# Point mutations in a nanobody designed against the flagellar secretion chaperone FliS

Target, FliS from Spirochaetales (possibly a single domain of the protein): MAYGANPYGGYNTYREVGVKTASQGKLVVMLYEGAVLNLEKAIALIDPMGKIQASNIEAYGNYIQKVMDIISELQISLDMEKGGEIAKNLMSLYVYFNKTLLEATMDHKKDKLDFVHNMLSQLHESWIQASNSTANSSTQMPNSSPSFSIQG

Starting nanobody (VHH): EVQLVESGGGVVQPGGSLRLSCAASGFTGRIVLMYWYRQAAGIERELIASITSLGLTSYVDSVKGRFTISRDNSENTMYLQMNSLRAEDTGLYYCTALEGYDGPDGRPEPLDYWGQGTLVTVSS

Structure prediction before any mutation:
């Protein structure tokens, strides 16, 4: 894995920042941030008529490839953490996201990219909340009286 | 065998409301994603709304704020509440679903399923 860790300069920059922060939850959050950013850059290359200028095709493909690579890394990280139904659902979604992104490199459908972008953004927010709660709850939570027997 | 049955389409005046339903049956694994496409005459099918088994939702800009997607937590039924309908919302609405297979080690092979569609016509 070390051999493949730094062959690509853009991704290398992200890893250097992530290594400095030390938290596993923060690493996952940073991966999501990178995926969302690269997906936004790909979407920006599709004009209102759904077309991509010929001079931008390579950049578009490169942005999508970066998103797919990040999602693959999330899949690997998720398997190492293992979990119940939530982990299984996330794995299924990641597989579907990468299939959808691969199709979008061929058909340039903005709607598919917008869908993945919205889902990744929502997941990104969810991971931020989970990471902050875990880190801030280091030992015990302050008492929140209503949470003892309240059902959802 | 998996079936998706759409219902709730019809004719409505501009500004009106409709509620579409998509009932899923016959699946053996979890349905991890359900979504609606619409197709107007002469136009490619477009994704308009989606909902995951985690409760995450997504909408295309043209329907955001007017349409609400939801799932029945006791049934595998998805709904699309369409408010403030416009003439450009006219089209055939398709439900689709992605089944995640809950195999060992979390390596599912997702399967796509499609319904037959329900027609929505917005005209005065």
């Amino acid at each position: 894995m070390a051999y493949g860790a730094n062959p690509y300069g853009g991704y290398n920059t992200y890893r250097e920042v992530g290594v400095k922060t030390a938290s596993q939850g923060k690493l996952v959050v940073m991966l999501y941030e990178g995926a969302v950013l690269n997906l936004e850059k790909a979407i920006a290359l599709i004009d209102p008529m759904g077309k991509i200028q010929a001079s931008n095709i390579e950049a578009y493909g490169n942005y999508i490839q970066k998103v797919m690579d990040i999602i693959s890394e999330l899949q690997i990280s998720l398997d190492m953490e293992k979990g119940g139904e939530i982990a299984k659902n996330l794995m299924s979604l990641y597989v579907y996201f990468n299939k959808t992104l691969l199709e979008a490199t061929m058909d340039h459908k903005k709607d598919k990219l917008d869908f993945v972008h919205n889902m990744l953004s929502q997941l990104h927010e969810s991971w931020i909340q989970a990471s902050n709660s875990t880190a801030n709850s280091s030992t015990q939570m302050p008492n929140s009286s209503p949470s003892f027997s309240i059902q959802g | 065998e998996v079936q998706l049955v759409e219902s709730g389409g019809g004719v409505v005046q501009p500004g009106g409301s409709l509620r579409l339903s998509c009932a899923a049956s016959g699946f053996t694994g979890r349905i991890v994603l359900m979504y609606w496409y619409r197709q107007a005459a002469g136009i490619e099918r477009e994704l308009i709304a989606s909902i995951t088994s985690l409760g995450l939702t997504s909408y295309v800009d043209s329907v955001k704020g007017r349409f609400t997607i939801s799932r029945d937590n006791s049934e595998n039924t998805m709904y699309l509440q369409m408010n403030s309908l416009r003439a450009e919302d006219t089209g055939l609405y398709y439900c689709t679903a992605l089944e995640g297979y809950d195999g060992p080690d979390g390596r599912p092979e997702p399967l796509d399923y499609w319904g037959q569609g329900t027609l929505v016509t917005v005209s005065s």

The site was largely helical, spanning target residues E85 to K99 and D114 to L123, with K109 in a loop between them. In the starting design, binder L33, Y35 and L98 met target Y96, while binder L33, L47 and S50 lay against target F115. CDR2 residues T52, L54 and L56 covered a hydrophobic patch formed by target L90, L93, M119 and L123. Binder R30, E44 and D112 formed salt bridges with target E85, K109 and K99, respectively.

All structures and binding outcomes described here were predicted computationally, not measured. Each design was compared with its parent, the best design up to that point. Residues are numbered sequentially along each chain, not by an antibody scheme.

## T52I

T52I, in CDR2, came out behind the starting design in the prediction. Threonine had rested against target L93 and M119, whereas the isoleucine design could not be placed with confidence. Although those neighbors are hydrophobic, the position may have lacked room for a larger side chain.

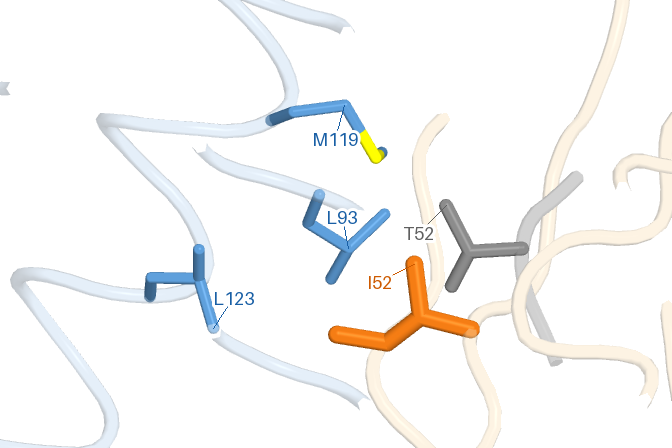
T52I beside target L93, M119 and L123, with the old side chain in gray, the new one in orange and target residues in blue. In every panel, a dashed line is a polar contact in that particular model; a bond that most other predictions lack is treated as absent in the text.

## R30S

The calculation favored R30S, in CDR1, and this design became the parent. Arginine had formed a salt bridge with target E85 and a hydrogen bond to target N89; serine made just a hydrogen bond to E85. In CDR3, however, E109 gained a salt bridge with target K99, and P110 settled against target Y96. The shorter side chain may have let the nanobody seat more favorably overall.

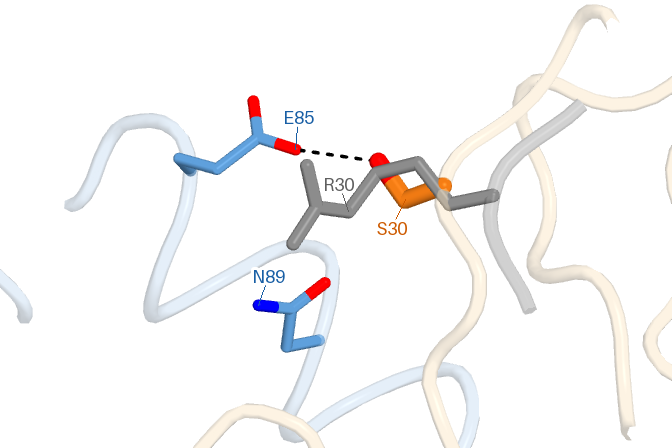
R30S with target E85 and N89.

## L33Y

L33Y, in CDR1, was strongly disfavored. Leucine had touched both target Y96 and F115, and with tyrosine no reliable complex emerged. A bulky, rigid ring probably could not fit against these two aromatic residues.

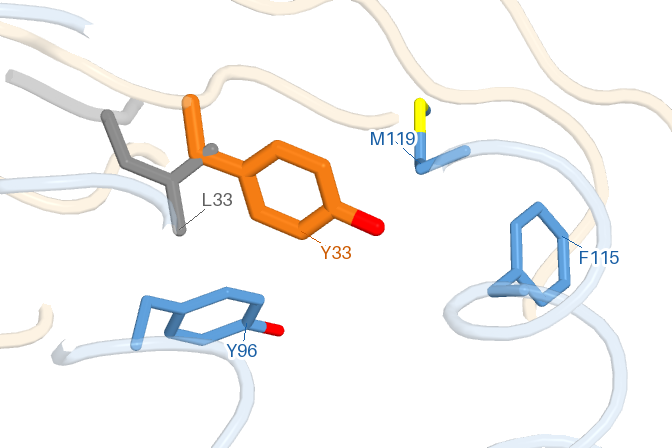
L33Y with target Y96, F115 and M119.

## D102Y

The CDR3 mutation D102Y fell behind the parent in the prediction. Aspartate had only grazed target K88, whereas tyrosine lay against it and hydrogen-bonded to its backbone. The nanobody shifted, bringing its P108 onto target M91 and its P110 onto target S92 and V95. Meanwhile, binder Y101 lost target M91 and S92, and binder L54 lost target N89. These losses may have outweighed the gains.

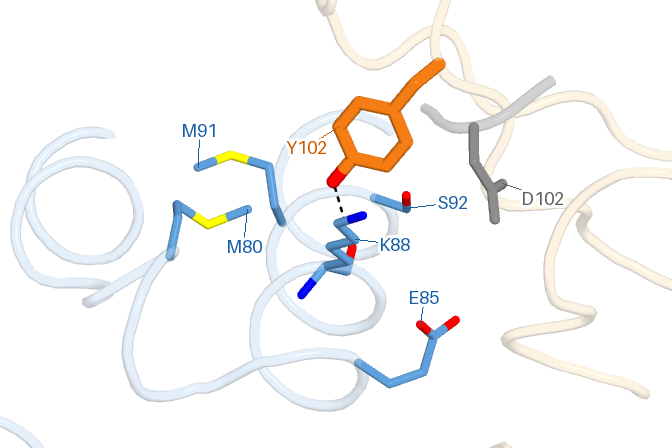
D102Y with target E85, K88, M91 and S92.

## V32T

V32T, in CDR1, came out far behind. Threonine kept valine's contacts with target N89 and S92, added a hydrogen bond to N89 and reached target L93, but binder E109 lost its salt bridge with target K99. The contacts alone did not explain so large a drop; partly burying a hydroxyl group may have been costly.

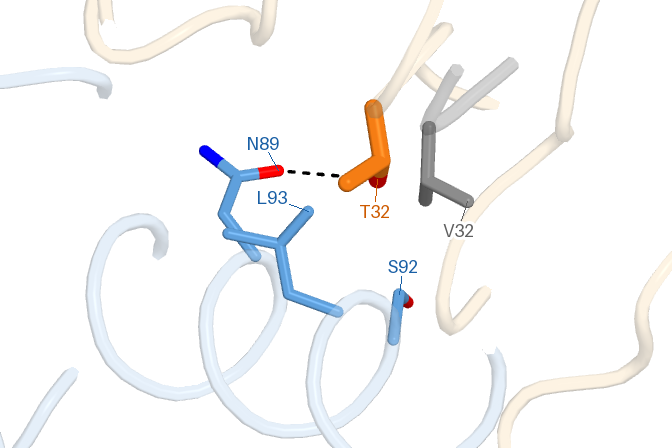
V32T with target N89, S92 and L93.

## V32L

V32L was about level with the parent in the prediction and was not retained. Leucine kept target S92 and exchanged N89 for L93 and Y96. Elsewhere, binder L54 gained target L93 and binder T57 made a backbone hydrogen bond to target N118, while binder T52, P108 and P110 lost packing contacts. A larger aliphatic residue thus appeared tolerable, with gains and losses roughly cancelling.

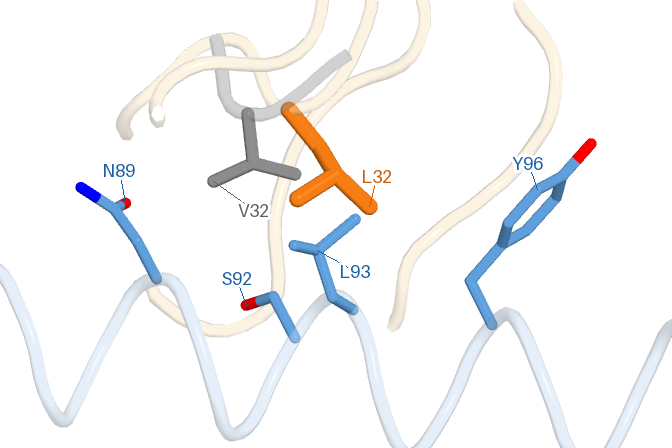
V32L with target N89, S92, L93 and Y96.

## L54T

The calculation strongly disfavored L54T, in CDR2. Leucine had lain against target N89 and L90, and the threonine design had no dependable binding mode. A short, polar side chain was probably unable to cover this part of the hydrophobic patch.

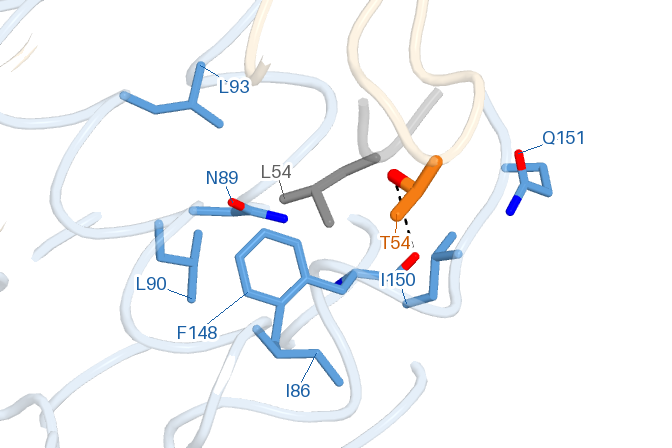
L54T with target I86, N89, L90 and L93.

## Y101P

With Y101P, in CDR3, the design fell far behind the parent. Tyrosine had contacted target M91 and S92 and made a backbone hydrogen bond to S92; the mutant's placement was uncertain. Proline removes both the aromatic ring and the backbone NH and also constrains the loop, and any of these changes could have been responsible.

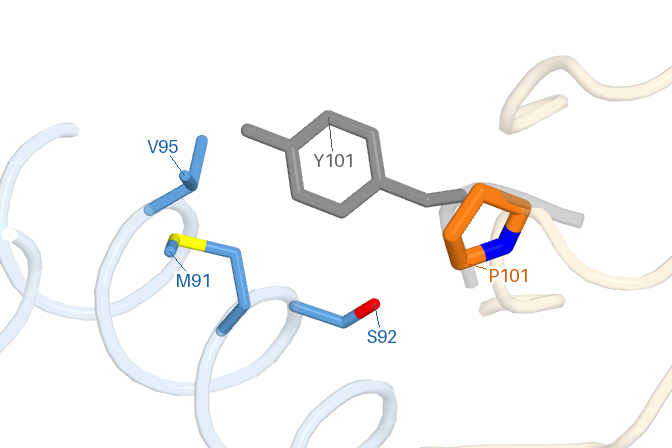
Y101P overlaid on the parent's pose, with target M91, S92 and V95.

## P110W

P110W, also in CDR3, was heavily disfavored by the calculation. Proline had sat against target Y96, but tryptophan yielded no convincing complex. The indole was likely too large for the space beside this helix.

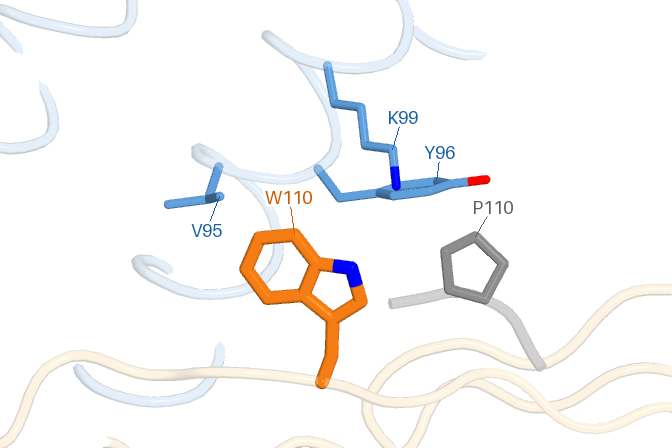
P110W overlaid on the parent's pose, with target V95, Y96 and K99.

## S50M

The prediction put S50M, in CDR2, far behind. In the parent, serine had made only marginal contact with target F115 and M119, and the methionine design could not be positioned reliably. That light contact apparently did not signal room for a long side chain.

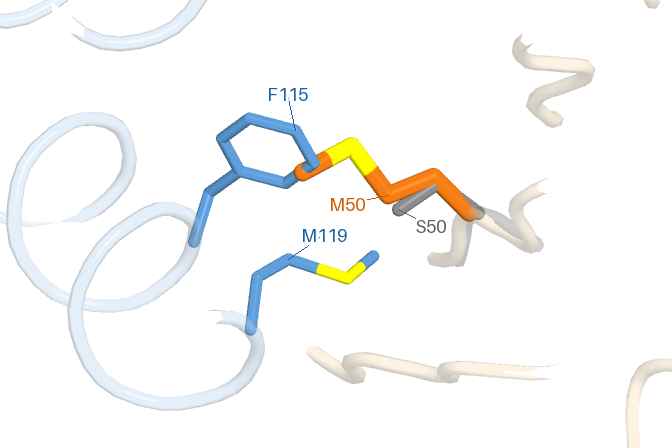
S50M overlaid on the parent's pose, with target F115 and M119.

## L54K

L54K was strongly disfavored. Leucine's contacts with target N89 and L90 gave way to an interface too uncertain to interpret. Together with L54T, this suggested that the position needed a nonpolar side chain, since lysine offered ample length but carried a charge.

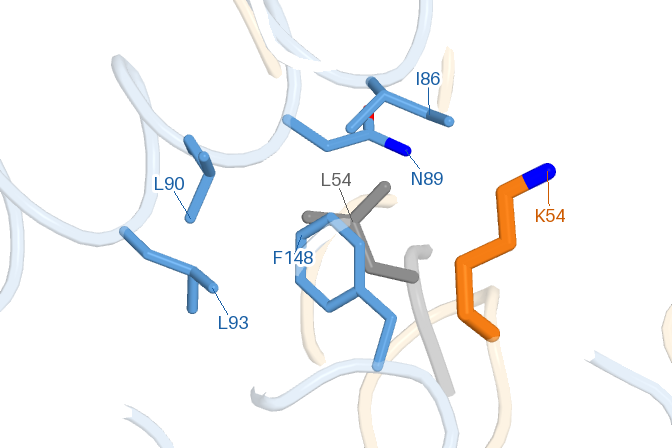
L54K with target I86, N89, L90 and L93.

## V32Q

V32Q trailed the parent by a wide margin in the prediction. Valine had packed against target N89 and S92, whereas glutamine gave no trustworthy arrangement. With threonine also disfavored and leucine tolerated, the position appeared to need a hydrophobic residue despite its polar neighbors.

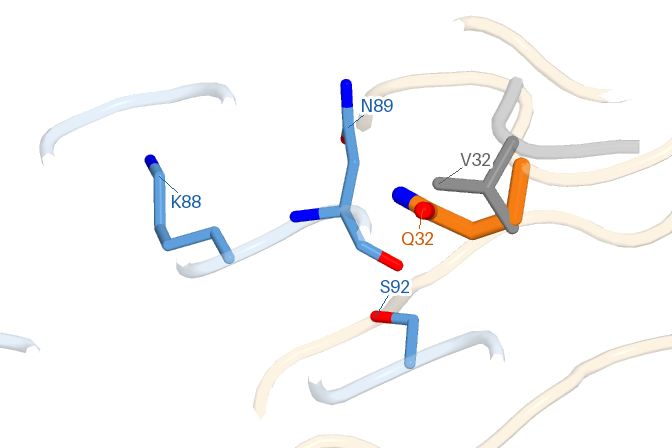
V32Q overlaid on the parent's pose, with target K88, N89 and S92.

## S58Y

S58Y, in CDR2, came out ahead in the prediction and joined R30S in the parent. Serine had touched only target F115; tyrosine kept that contact and extended to target N118. The broad ring probably covered more of the helix surface.

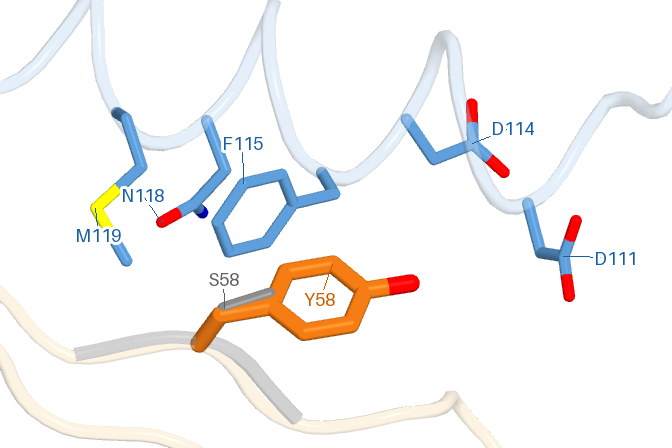
S58Y with target F115, N118 and M119, the previous binder overlaid on the new pose.

## S30F

The calculation neither favored nor disfavored S30F, so serine was kept. Phenylalanine traded the hydrogen bond to target E85 for packing against target K88 and N89. Binder V32 gained target L93, and binder D102 left the like-charged target E85 for a salt bridge with K88. These apparent gains brought no clear advantage, suggesting that position 30 could engage the helix in different but comparable ways.

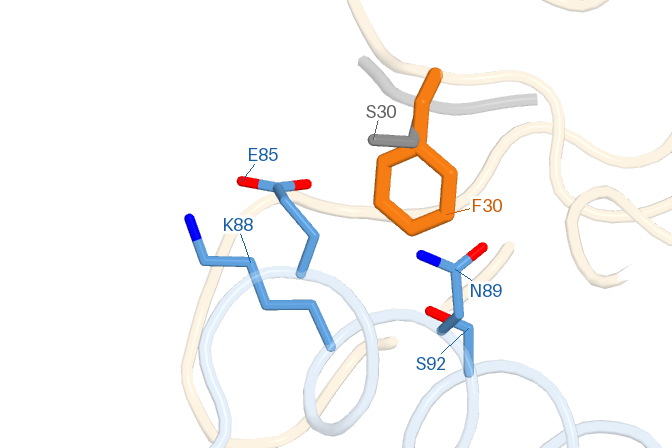
S30F with target E85, K88, N89 and S92.

## Y58P

Y58P came out far behind the parent. It removed the ring that had covered target F115 and N118, and no well-defined complex was predicted. Proline may also have distorted the binder strand that carries L56 and T57.

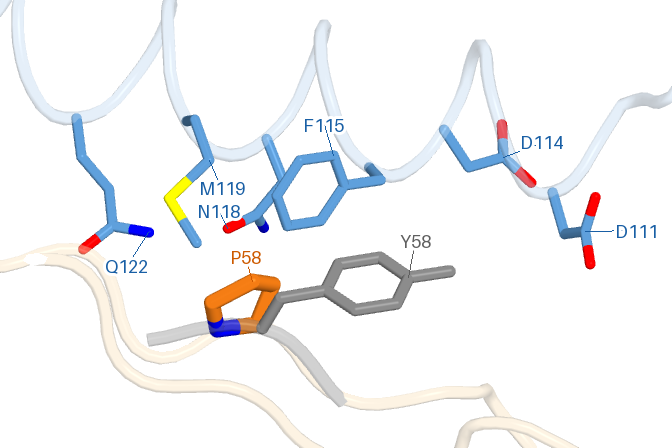
Y58P overlaid on the parent's pose, with target F115, N118, M119 and Q122.

## L54F

L54F roughly tied with the parent in the prediction and was not carried forward. Phenylalanine preserved the contacts with target N89 and L90 and added target L93. Set beside threonine and lysine, this implied that hydrophobicity mattered more here than exact shape.

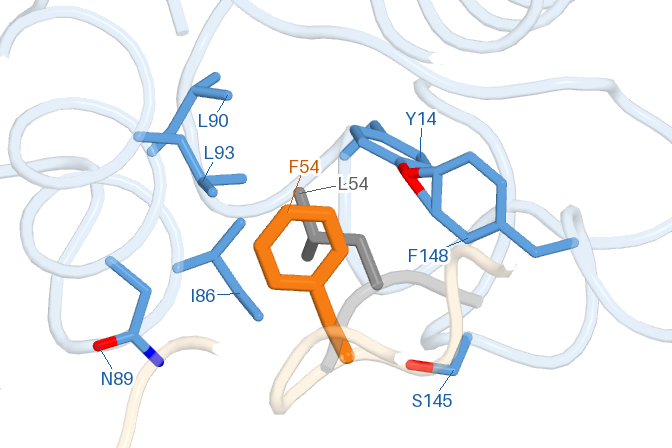
L54F with target I86, N89, L90 and L93.

## P110V

P110V was favored by the calculation and was added to R30S/S58Y. Where proline had met only target Y96, valine contacted S92, V95 and Y96. The nanobody shifted: its E44 formed a salt bridge with target K109, its L47 met target F115 and its P108 met target M91. Binder Y101 lost its packing and backbone hydrogen bond with target S92, and binder L54 lost target N89. A compact, branched residue seemed to fit where tryptophan had not, although the repositioning may also have contributed.

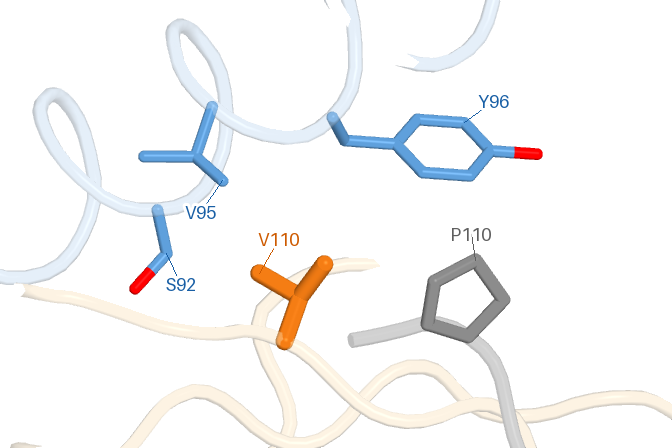
P110V with target S92, V95 and Y96, the previous binder overlaid on the new pose.

## L98V

The prediction placed L98V, in CDR3, ahead of the parent, and the mutation was kept. Like leucine, valine rested against target Y96. The differences lay elsewhere: binder V32 and L54 gained target L93, binder Y35 gained target F115, and L54 lost target I86. Shortening the side chain may have allowed neighboring residues to close in on the target.

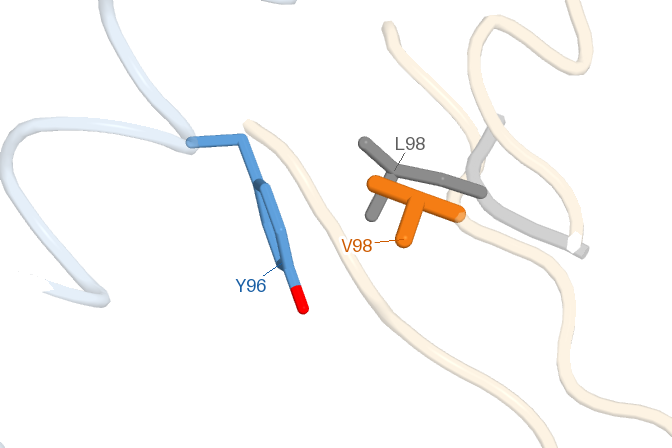
L98V with target Y96.

## R30S/S58Y/L98V/P110V

The best design of the series carried R30S/S58Y/L98V/P110V. It came out far ahead of the starting design, and its interface was predicted with confidence.

Its sequence: EVQLVESGGGVVQPGGSLRLSCAASGFTGSIVLMYWYRQAAGIERELIASITSLGLTYYVDSVKGRFTISRDNSENTMYLQMNSLRAEDTGLYYCTAVEGYDGPDGRPEVLDYWGQGTLVTVSS

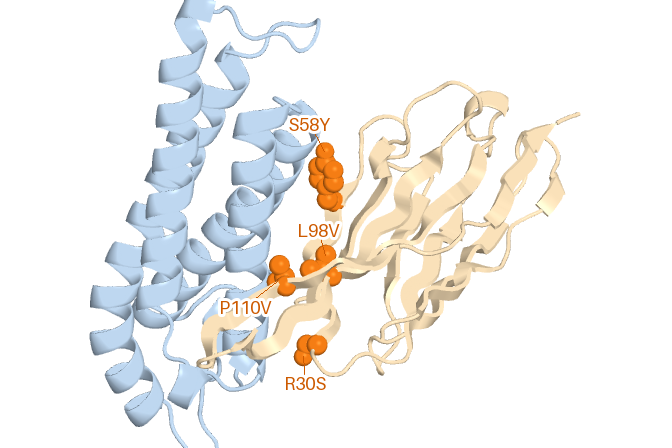
The whole R30S/S58Y/L98V/P110V complex, with the target in pale blue, the binder in pale orange and the mutated side chains as orange spheres.

## What the predictions favored against FliS

The predictions favored a closely fitted hydrophobic core over target L93, Y96, F115 and M119. In the best design, binder L33 and Y35 each contacted both target aromatics, V98 and V110 lay against Y96, and L47 and Y58 against F115. Valine was preferred to leucine at binder position 98 and to proline at 110, and tyrosine was preferred to serine at 58. Position 32 accepted valine or leucine, and position 54 leucine or phenylalanine.

Polar contacts surrounded this core, including salt bridges from binder E44, D102 and D112 to target K109, K88 and K99, respectively. A salt bridge was not necessarily an advantage, however: at binder position 30, serine was favored over the salt-bridging arginine, and phenylalanine did about as well as serine.

The calculation disfavored polar residues at binder position 32, polar or charged ones at 54, proline at 58 and 101, and the bulkier replacements L33Y, S50M, T52I, D102Y and P110W. Extra contacts alone were a poor guide. Overall, the predictions favored nonpolar side chains sized to the available space, compact beside target Y96 and aromatic beside target F115 and N118.